Stepwise changes to a minibinder for heme-binding protein 1

The target was heme-binding protein 1: MLGMIKNSLFGSVETWPWQVLSKGDKQDISYEERACEGGKFATVEMTDKPVDEALREAMPKVMKYVGGSNDKGIGMGMTVPISFAVFPSDGGSLQKKLKVWFRIPNEFQSNPPVPSDDSIKIEERESITVYSLQFGGYAKEADYVARAAQLRTALEGIATCRSDVYFCTGYDPPMKPYGRRNEVWLVKA

The starting binder was: SESRRLHKGFLQFIIILSNFFSPDALEDFLNDNEGFMRDMLTPEDFREHMRIAREFIEELKAAQ

Predicted structure:
Amino acid sequence: MLGMIKNSLFGSVETWPWQVLSKGDKQDISYEERACEGGKFATVEMTDKPVDEALREAMPKVMKYVGGSNDKGIGMGMTVPISFAVFPSDGGSLQKKLKVWFRIPNEFQSNPPVPSDDSIKIEERESITVYSLQFGGYAKEADYVARAAQLRTALEGIATCRSDVYFCTGYDPPMKPYGRRNEVWLVKA
Amino acid sequence: SESRRLHKGFLQFIIILSNFFSPDALEDFLNDNEGFMRDMLTPEDFREHMRIAREFIEELKAAQ
């Protein structure tokens, strides 16, 4: 029953407009190089708290915006993935800050609903190219740091990526109701 | 006409959040935002949304 309901919920879910540019395998990991065209996003920036705590504060704001906390009072469909930027410190740990990026559905791209919450911004972003590493399970800060490091090691001698920021993402679960699909994205320099 | 457009995506959002939140944290999220969902949904849709979300969370707990 839940599997059929979940399939119904996500059978028509809008995805970010990725173009896969290349694929690679190294050191027991598989990665993809992908480009996404630019567009408008709703963003929430959090500072002065660890990533896991910051997400718990930011995500209600995003859900309310999607659910009607906007000038049109309308609910929107989701786009997948939900993505957030994290900011490395010296030694590979993460700064106490993050920025959630929710891509505005194509229907609203030309004129996005205006957030009721002033802490939510509508930002236009240019095309971005990333290297993506997928992993399962429920993810915490340490998991993102470990997976980003894995991917950086795999890309040595292959690609140059930004060291000041990377992204952590979550998709709708795959076929099974409790499977998870996480990715880390390293931004191509 | 008049009836407010109903949102879509509350359940989609909650299910996607399971990537970032433990099942207990996801349950707290659901409880903390229940009032907003009640305000935005018809009573029938609200009850169905809550039923589905809680069943999903229980499946996550059972799978740990």

Every structure and every effect on binding below is a computed estimate, not a measurement.

The first step gave the binder valine in place of Ile16, glutamate in place of Asp32 and glutamate in place of Ile52, and was predicted to strengthen binding. In the first helix, the shorter Val16 kept the target's Ile82 and Tyr171 and traded Phe10 and Val80 for Met78 and Asp172. Position 32 had no steady contact before or after, and position 52 stayed against the target's Ile5. No single change could be credited, and all three entered the parent sequence.

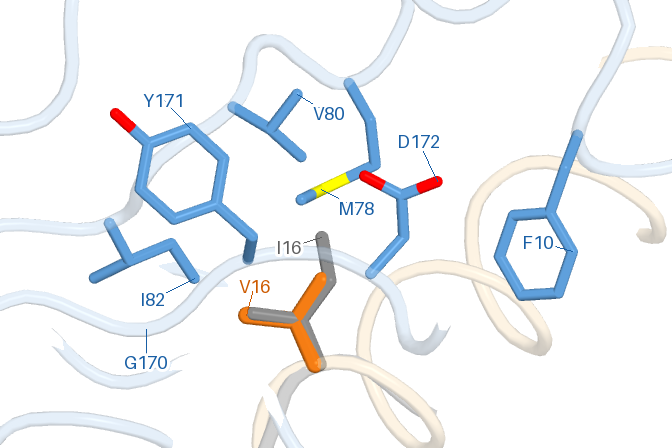
Valine in place of Ile16 near the target's Met78, Ile82 and Tyr171, with the old side chain gray, the new one orange and target residues blue. Throughout, dashed lines are the polar contacts of just the one model drawn; a bond that most other predictions lack is treated as absent in the text.

Histidine in place of Lys8, with leucine in place of Phe20, was computed to be unfavorable. Position 8 still touched the target's Leu9. Phe20, at the end of the first helix, had filled a largely hydrophobic pocket, and leucine lost the target's Met59, Ile82 and Thr169 there, probably for lack of bulk.

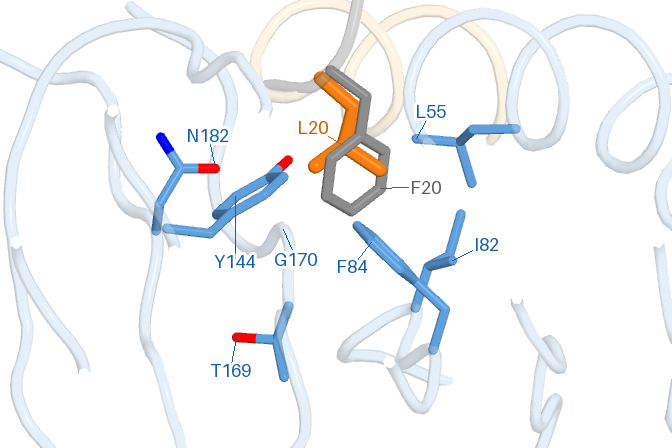
Leucine in place of Phe20, with the target's Leu55, Ile82 and Phe84.

Phenylalanine in place of Val16 and isoleucine in place of Met37 brought a large predicted loss. Position 37 kept the target's Met63, but the new ring at 16 gave up the target's Met78, Tyr171 and Asp172 for Met59 and Gly170. It may have been too bulky for valine's niche.

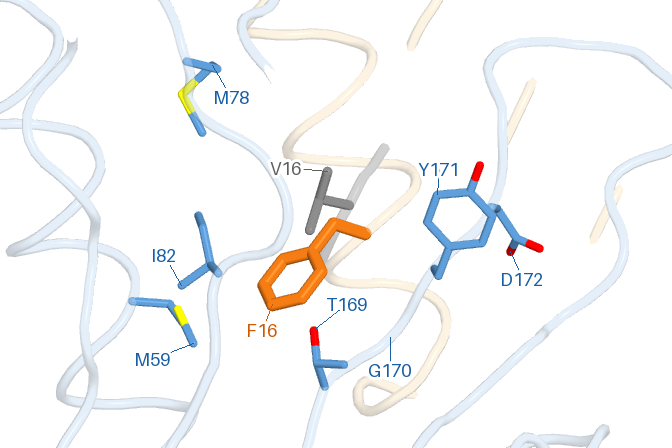
Phenylalanine in place of Val16, with the target's Met59, Ile82 and Tyr171.

With lysine in place of Phe29 and isoleucine in place of Phe56, the binder was far inferior by the score. Phe29, in the second helix, had covered the target's Met59, Pro60 and Met63, while Phe56, in the third, had met the target's Tyr178. The variant could not be placed reliably on the target, so blaming a charge on that greasy patch remained a guess.

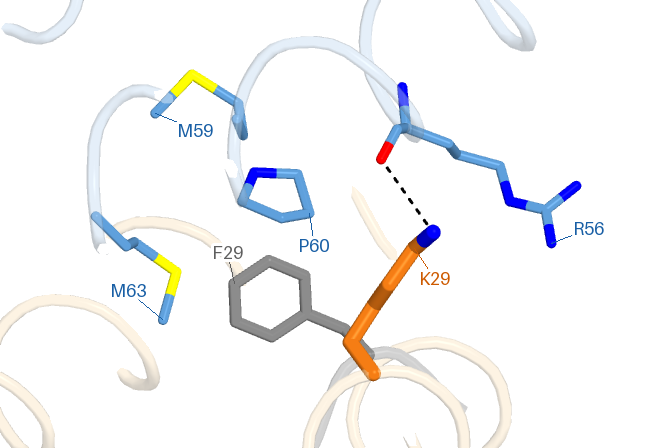
Lysine in place of Phe29, with the target's Met59, Pro60 and Met63.

Tyrosine in place of Leu6, asparagine in place of Phe36 and isoleucine in place of Glu59 were predicted to weaken binding greatly. Tyr6 lost leucine's hold on the target's Gly67 and Gly75, and position 59 moved from the target's Leu2 to Ile5. Phe36, in the second helix, had lain across the target's Lys64, Gly67 and Ser69, but asparagine reached only Lys64. Glycine exposes backbone that a flat ring can cover, and losing that cover may have contributed.

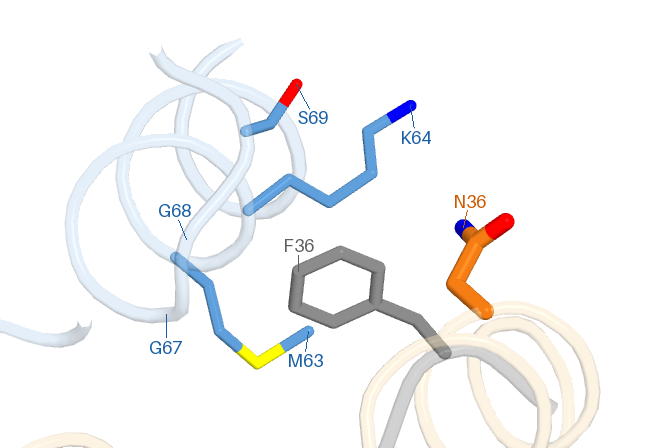
Asparagine in place of Phe36, with the target's Lys64, Gly67 and Ser69.

The next step, glutamine in place of Phe36 and tryptophan in place of Phe56, was computed to be highly unfavorable. Glutamine likewise kept only the target's Lys64. Trp56 left the target's Tyr178 for Pro173, Lys176 and Pro177, while the binder's Phe20 and Phe21 both lost the target's Met59. Any benefit at the edge was apparently outweighed.

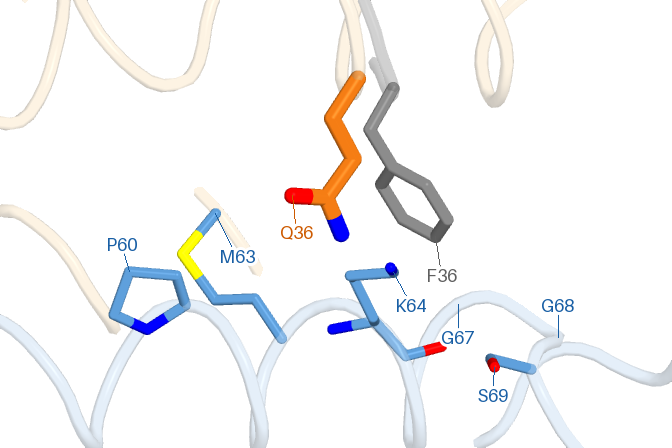
Glutamine in place of Phe36, with the target's Lys64, Gly67 and Ser69.

Histidine in place of Leu6, methionine in place of Glu52 and tryptophan in place of Glu59 were predicted to impair binding. His6 formed hydrogen bonds to the backbone of the target's Gly67 and Gly75, Met52 lost the target's Ile5, and Trp59 left the target's Leu2 for Pro177 and Tyr178. The contacts did not clearly explain the outcome, though hydrogen bonds on an exposed surface often gain little because they replace bonds to water.

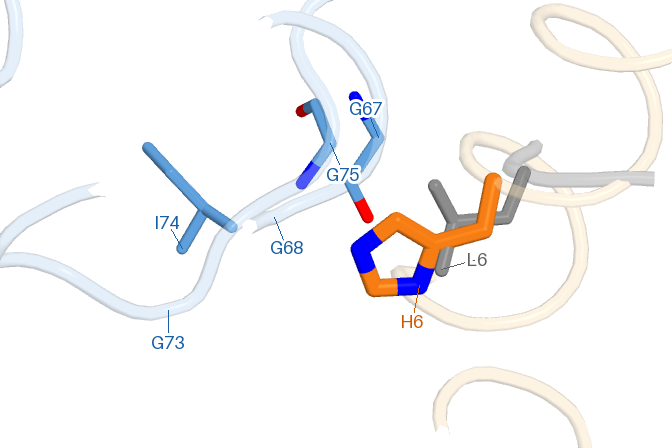
Histidine in place of Leu6, with the target's Gly67, Ile74 and Gly75.

Histidine in place of Lys8, now with tryptophan in place of Phe20, left predicted binding about level, and the parent sequence was retained. Trp20 kept all of phenylalanine's partners, reached the target's Tyr144, and formed hydrogen bonds with the target's Asn182 and, through backbone, Tyr138. Since the Leu20 variant also carried His8, the difference between them lay at position 20, suggesting that this pocket preferred a large aromatic residue.

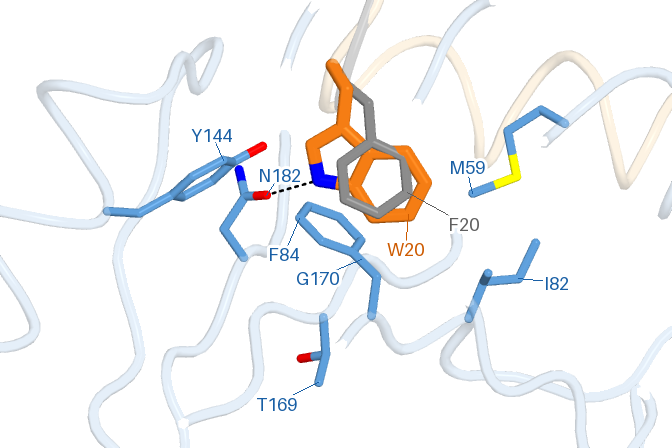
Tryptophan in place of Phe20, with the target's Phe84, Tyr144 and Asn182.

A large predicted loss followed alanine in place of Val16 and tyrosine in place of Phe36. Alanine, presumably too short, no longer reached the target's Tyr171 and Asp172. Tyr36 formed a hydrogen bond to the backbone of the target's Lys64 but lost Gly67 and Ser69, so a ring alone did not preserve phenylalanine's fit.

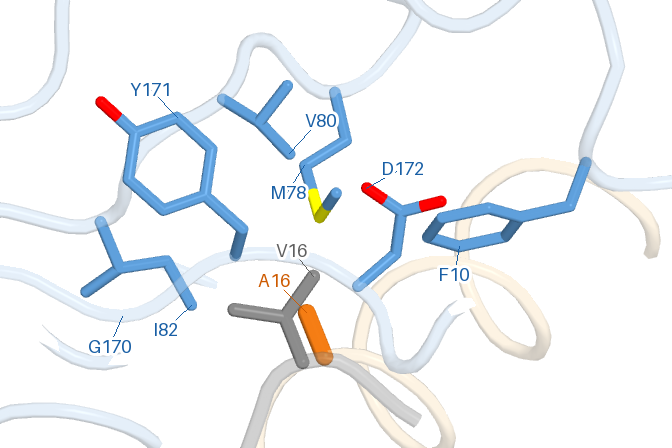
Alanine in place of Val16, with the target's Met78, Ile82 and Tyr171.

Tyrosine in place of Leu6, tryptophan in place of Gln12 and tryptophan in place of Phe21 proved far inferior by the score. Trp12, in the first helix, touched more of the target but gave up a hydrogen bond to the backbone of its Leu9. Tyr6 lost the target's Gly67, and Trp21, in the loop after that helix, lost the target's Leu55. Larger rings seemed to disturb the existing fit.

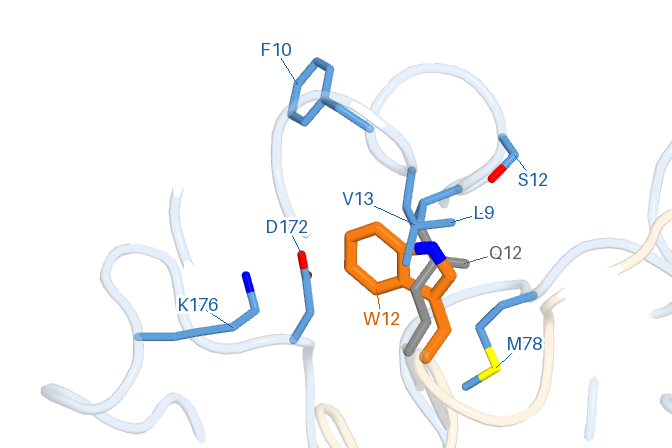
Tryptophan in place of Gln12, with the target's Leu9, Val13 and Met78.

Tyrosine in place of Phe13, with leucine in place of Glu52, was predicted to weaken binding. Position 52 stayed against the target's Ile5. Midway along the first helix, Tyr13 kept phenylalanine's nonpolar surroundings, the target's Met59, Val62, Met63, Met78 and Ile82, and added hydrogen bonds to the backbone of Met59 and Met63. These may not have repaid the cost of burying a hydroxyl group.

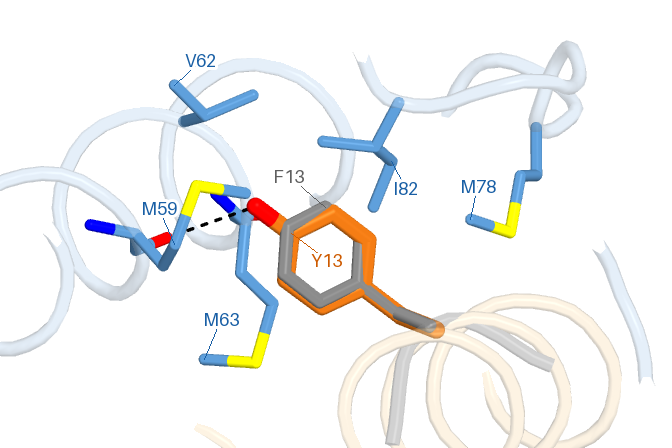
Tyrosine in place of Phe13, with the target's Met59, Val62 and Met63.

Threonine in place of Ile15, with tyrosine in place of Met37, was computed to be favorable. The smaller, more polar Thr15 kept the target's Pro173 and exchanged Phe10 for Met175, while Tyr37, like methionine, rested on the target's Met63. Elsewhere the binder's Ala25, Phe36 and Leu60 gained the target's Arg56, Met63 and Pro177 respectively, although a few contacts were lost. The binder may have settled more comfortably as a whole. Both changes joined the parent sequence.

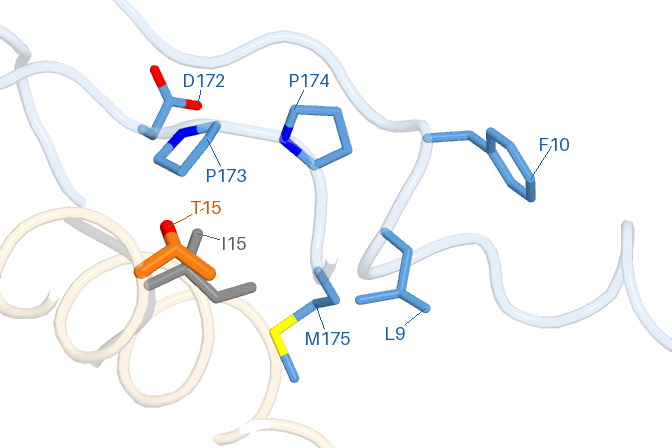
Threonine in place of Ile15, with the target's Phe10, Pro173 and Met175.

Alanine in place of Phe13 and aspartate in place of Asn33 were predicted to impair binding severely. Of phenylalanine's partners, alanine kept only the target's Met63, and the binder shifted position. Asp33, in the second helix, lost Met63 and turned a hydrogen bond with the target's Lys64 into a salt bridge, which apparently could not offset an emptied pocket.

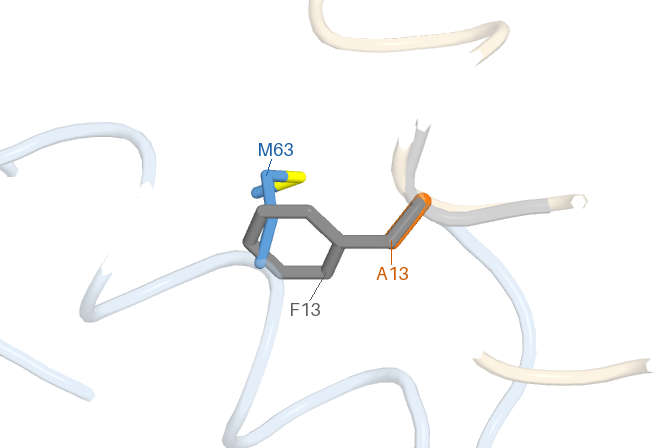
Alanine in place of Phe13 beside the target's Met63, with the old binder laid onto the new pose.

Valine in place of Thr15 and serine in place of Asn19 gave a large predicted loss. Val15 traded the target's Met175 for Phe10. Asn19, late in the first helix, had formed hydrogen bonds to the backbone of the target's Ala139, Tyr171 and Arg181, whereas serine merely touched Gly170. Losing this polar network was the likelier cause.

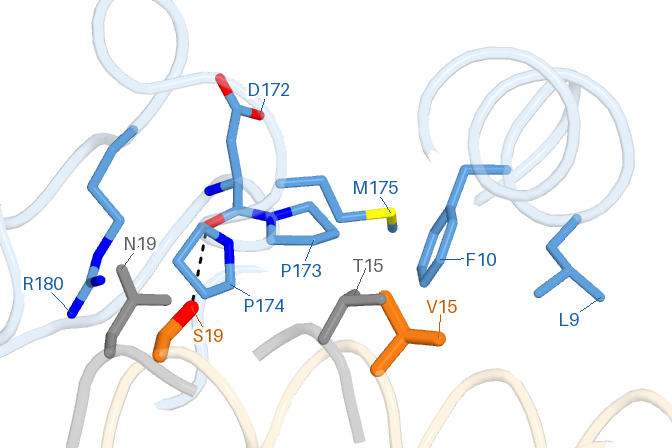
Serine in place of Asn19 and valine in place of Thr15, with the target's Phe10, Pro173, Met175 and Arg180.

Tyrosine in place of Leu17, with aspartate in place of Phe36, was computed to be strongly unfavorable. Position 17 still met the target's Met59, but the binder's Phe21 no longer did. Asp36 formed a salt bridge with the target's Lys64 and lost Met63, again suggesting that a polar bond was a poor substitute for phenylalanine's coverage.

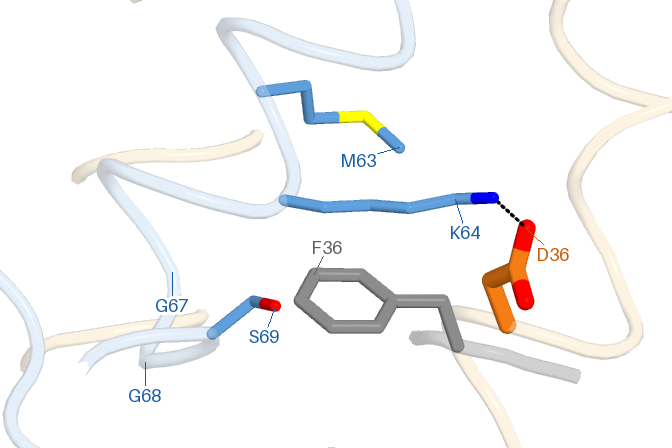
Aspartate in place of Phe36, with the target's Met63 and Lys64.

Predicted binding was essentially unchanged with tyrosine in place of Phe29 and aspartate in place of Glu52, and neither was adopted. Tyr29 lost the target's Met59 but still covered Pro60 and Met63, which may have sufficed. Glu52 had only grazed the target, so shortening it removed little.

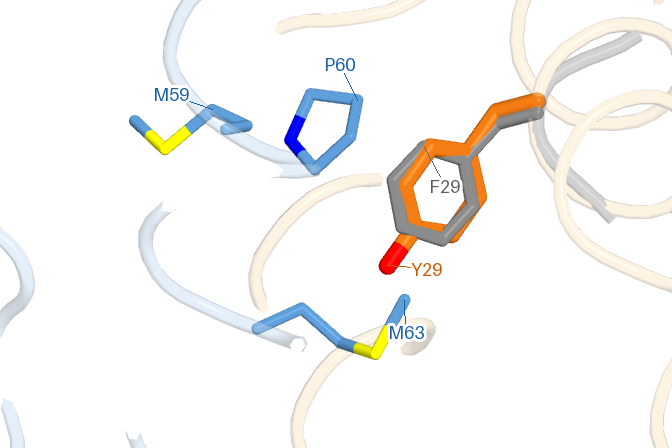
Tyrosine in place of Phe29, with the target's Met59, Pro60 and Met63.

Phenylalanine in place of Leu6, phenylalanine in place of Leu11 and alanine in place of Leu60 were predicted to weaken binding sharply. Phe6 kept the target's Gly67 and added Gly75, and position 11 remained marginal. Ala60 only brushed the target's Pro177, which the binder's Ala63 also lost. The third helix may have loosened, but the contacts gave no firm explanation.

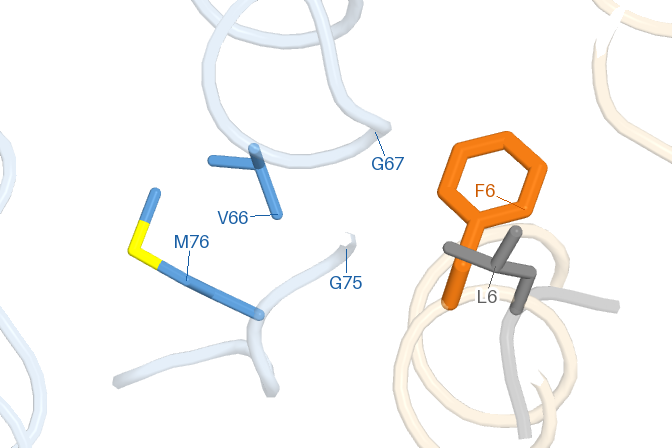
Phenylalanine in place of Leu6, with the target's Gly67 and Gly75.

With leucine in place of Phe13 and methionine in place of Leu17, the binder was far inferior by the score. Met17 kept the target's Met59, but Leu13 retained only the target's Met63 and Met78, losing Met59, Val62 and Ile82. Hydrophobicity without the ring's reach seemed insufficient.

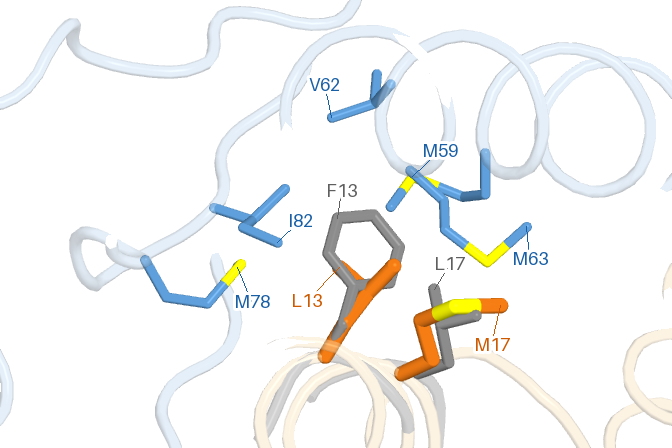
Leucine in place of Phe13 and methionine in place of Leu17, with the target's Met59, Val62, Met63, Met78 and Ile82.

The best design carried Thr15, Val16, Glu32, Tyr37 and Glu52. It was far superior to the start by the score, and its interface was predicted with confidence.

Its sequence was: SESRRLHKGFLQFITVLSNFFSPDALEDFLNENEGFYRDMLTPEDFREHMREAREFIEELKAAQ

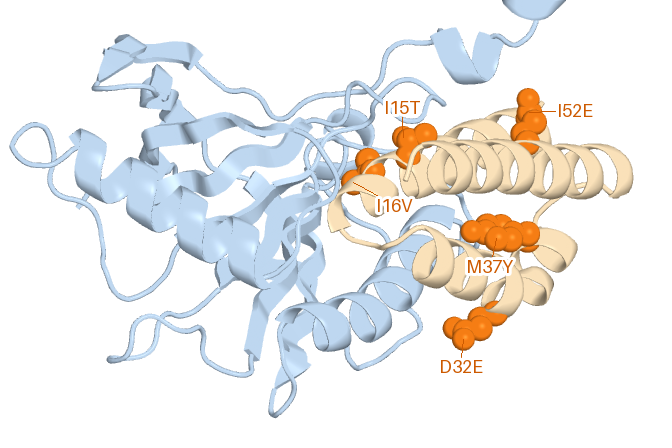
The whole final complex, with the target pale blue, the binder pale orange and side chains that differ from the start as orange spheres.

Because changes came in groups, most lessons about single positions were inferences. The predictions favored a binder whose first helix filled the target's hydrophobic surface, with phenylalanine at 13 between Met59, Val62, Met63, Met78 and Ile82, and phenylalanine or tryptophan at 20 against Leu55 and Phe84. They also favored a modest branched residue such as valine at 16 and asparagine at 19 to bond with the target's backbone. In the second helix, they favored an aromatic ring at 29 over the target's Pro60 and Met63 and phenylalanine at 36 by its Lys64, while Thr15 and Tyr37 helped as a pair. The changes to avoid, by these predictions, were shrinking the aromatic anchors, making position 16 much larger or smaller, putting rings at position 6, and giving up nonpolar coverage for a hydrogen bond or salt bridge.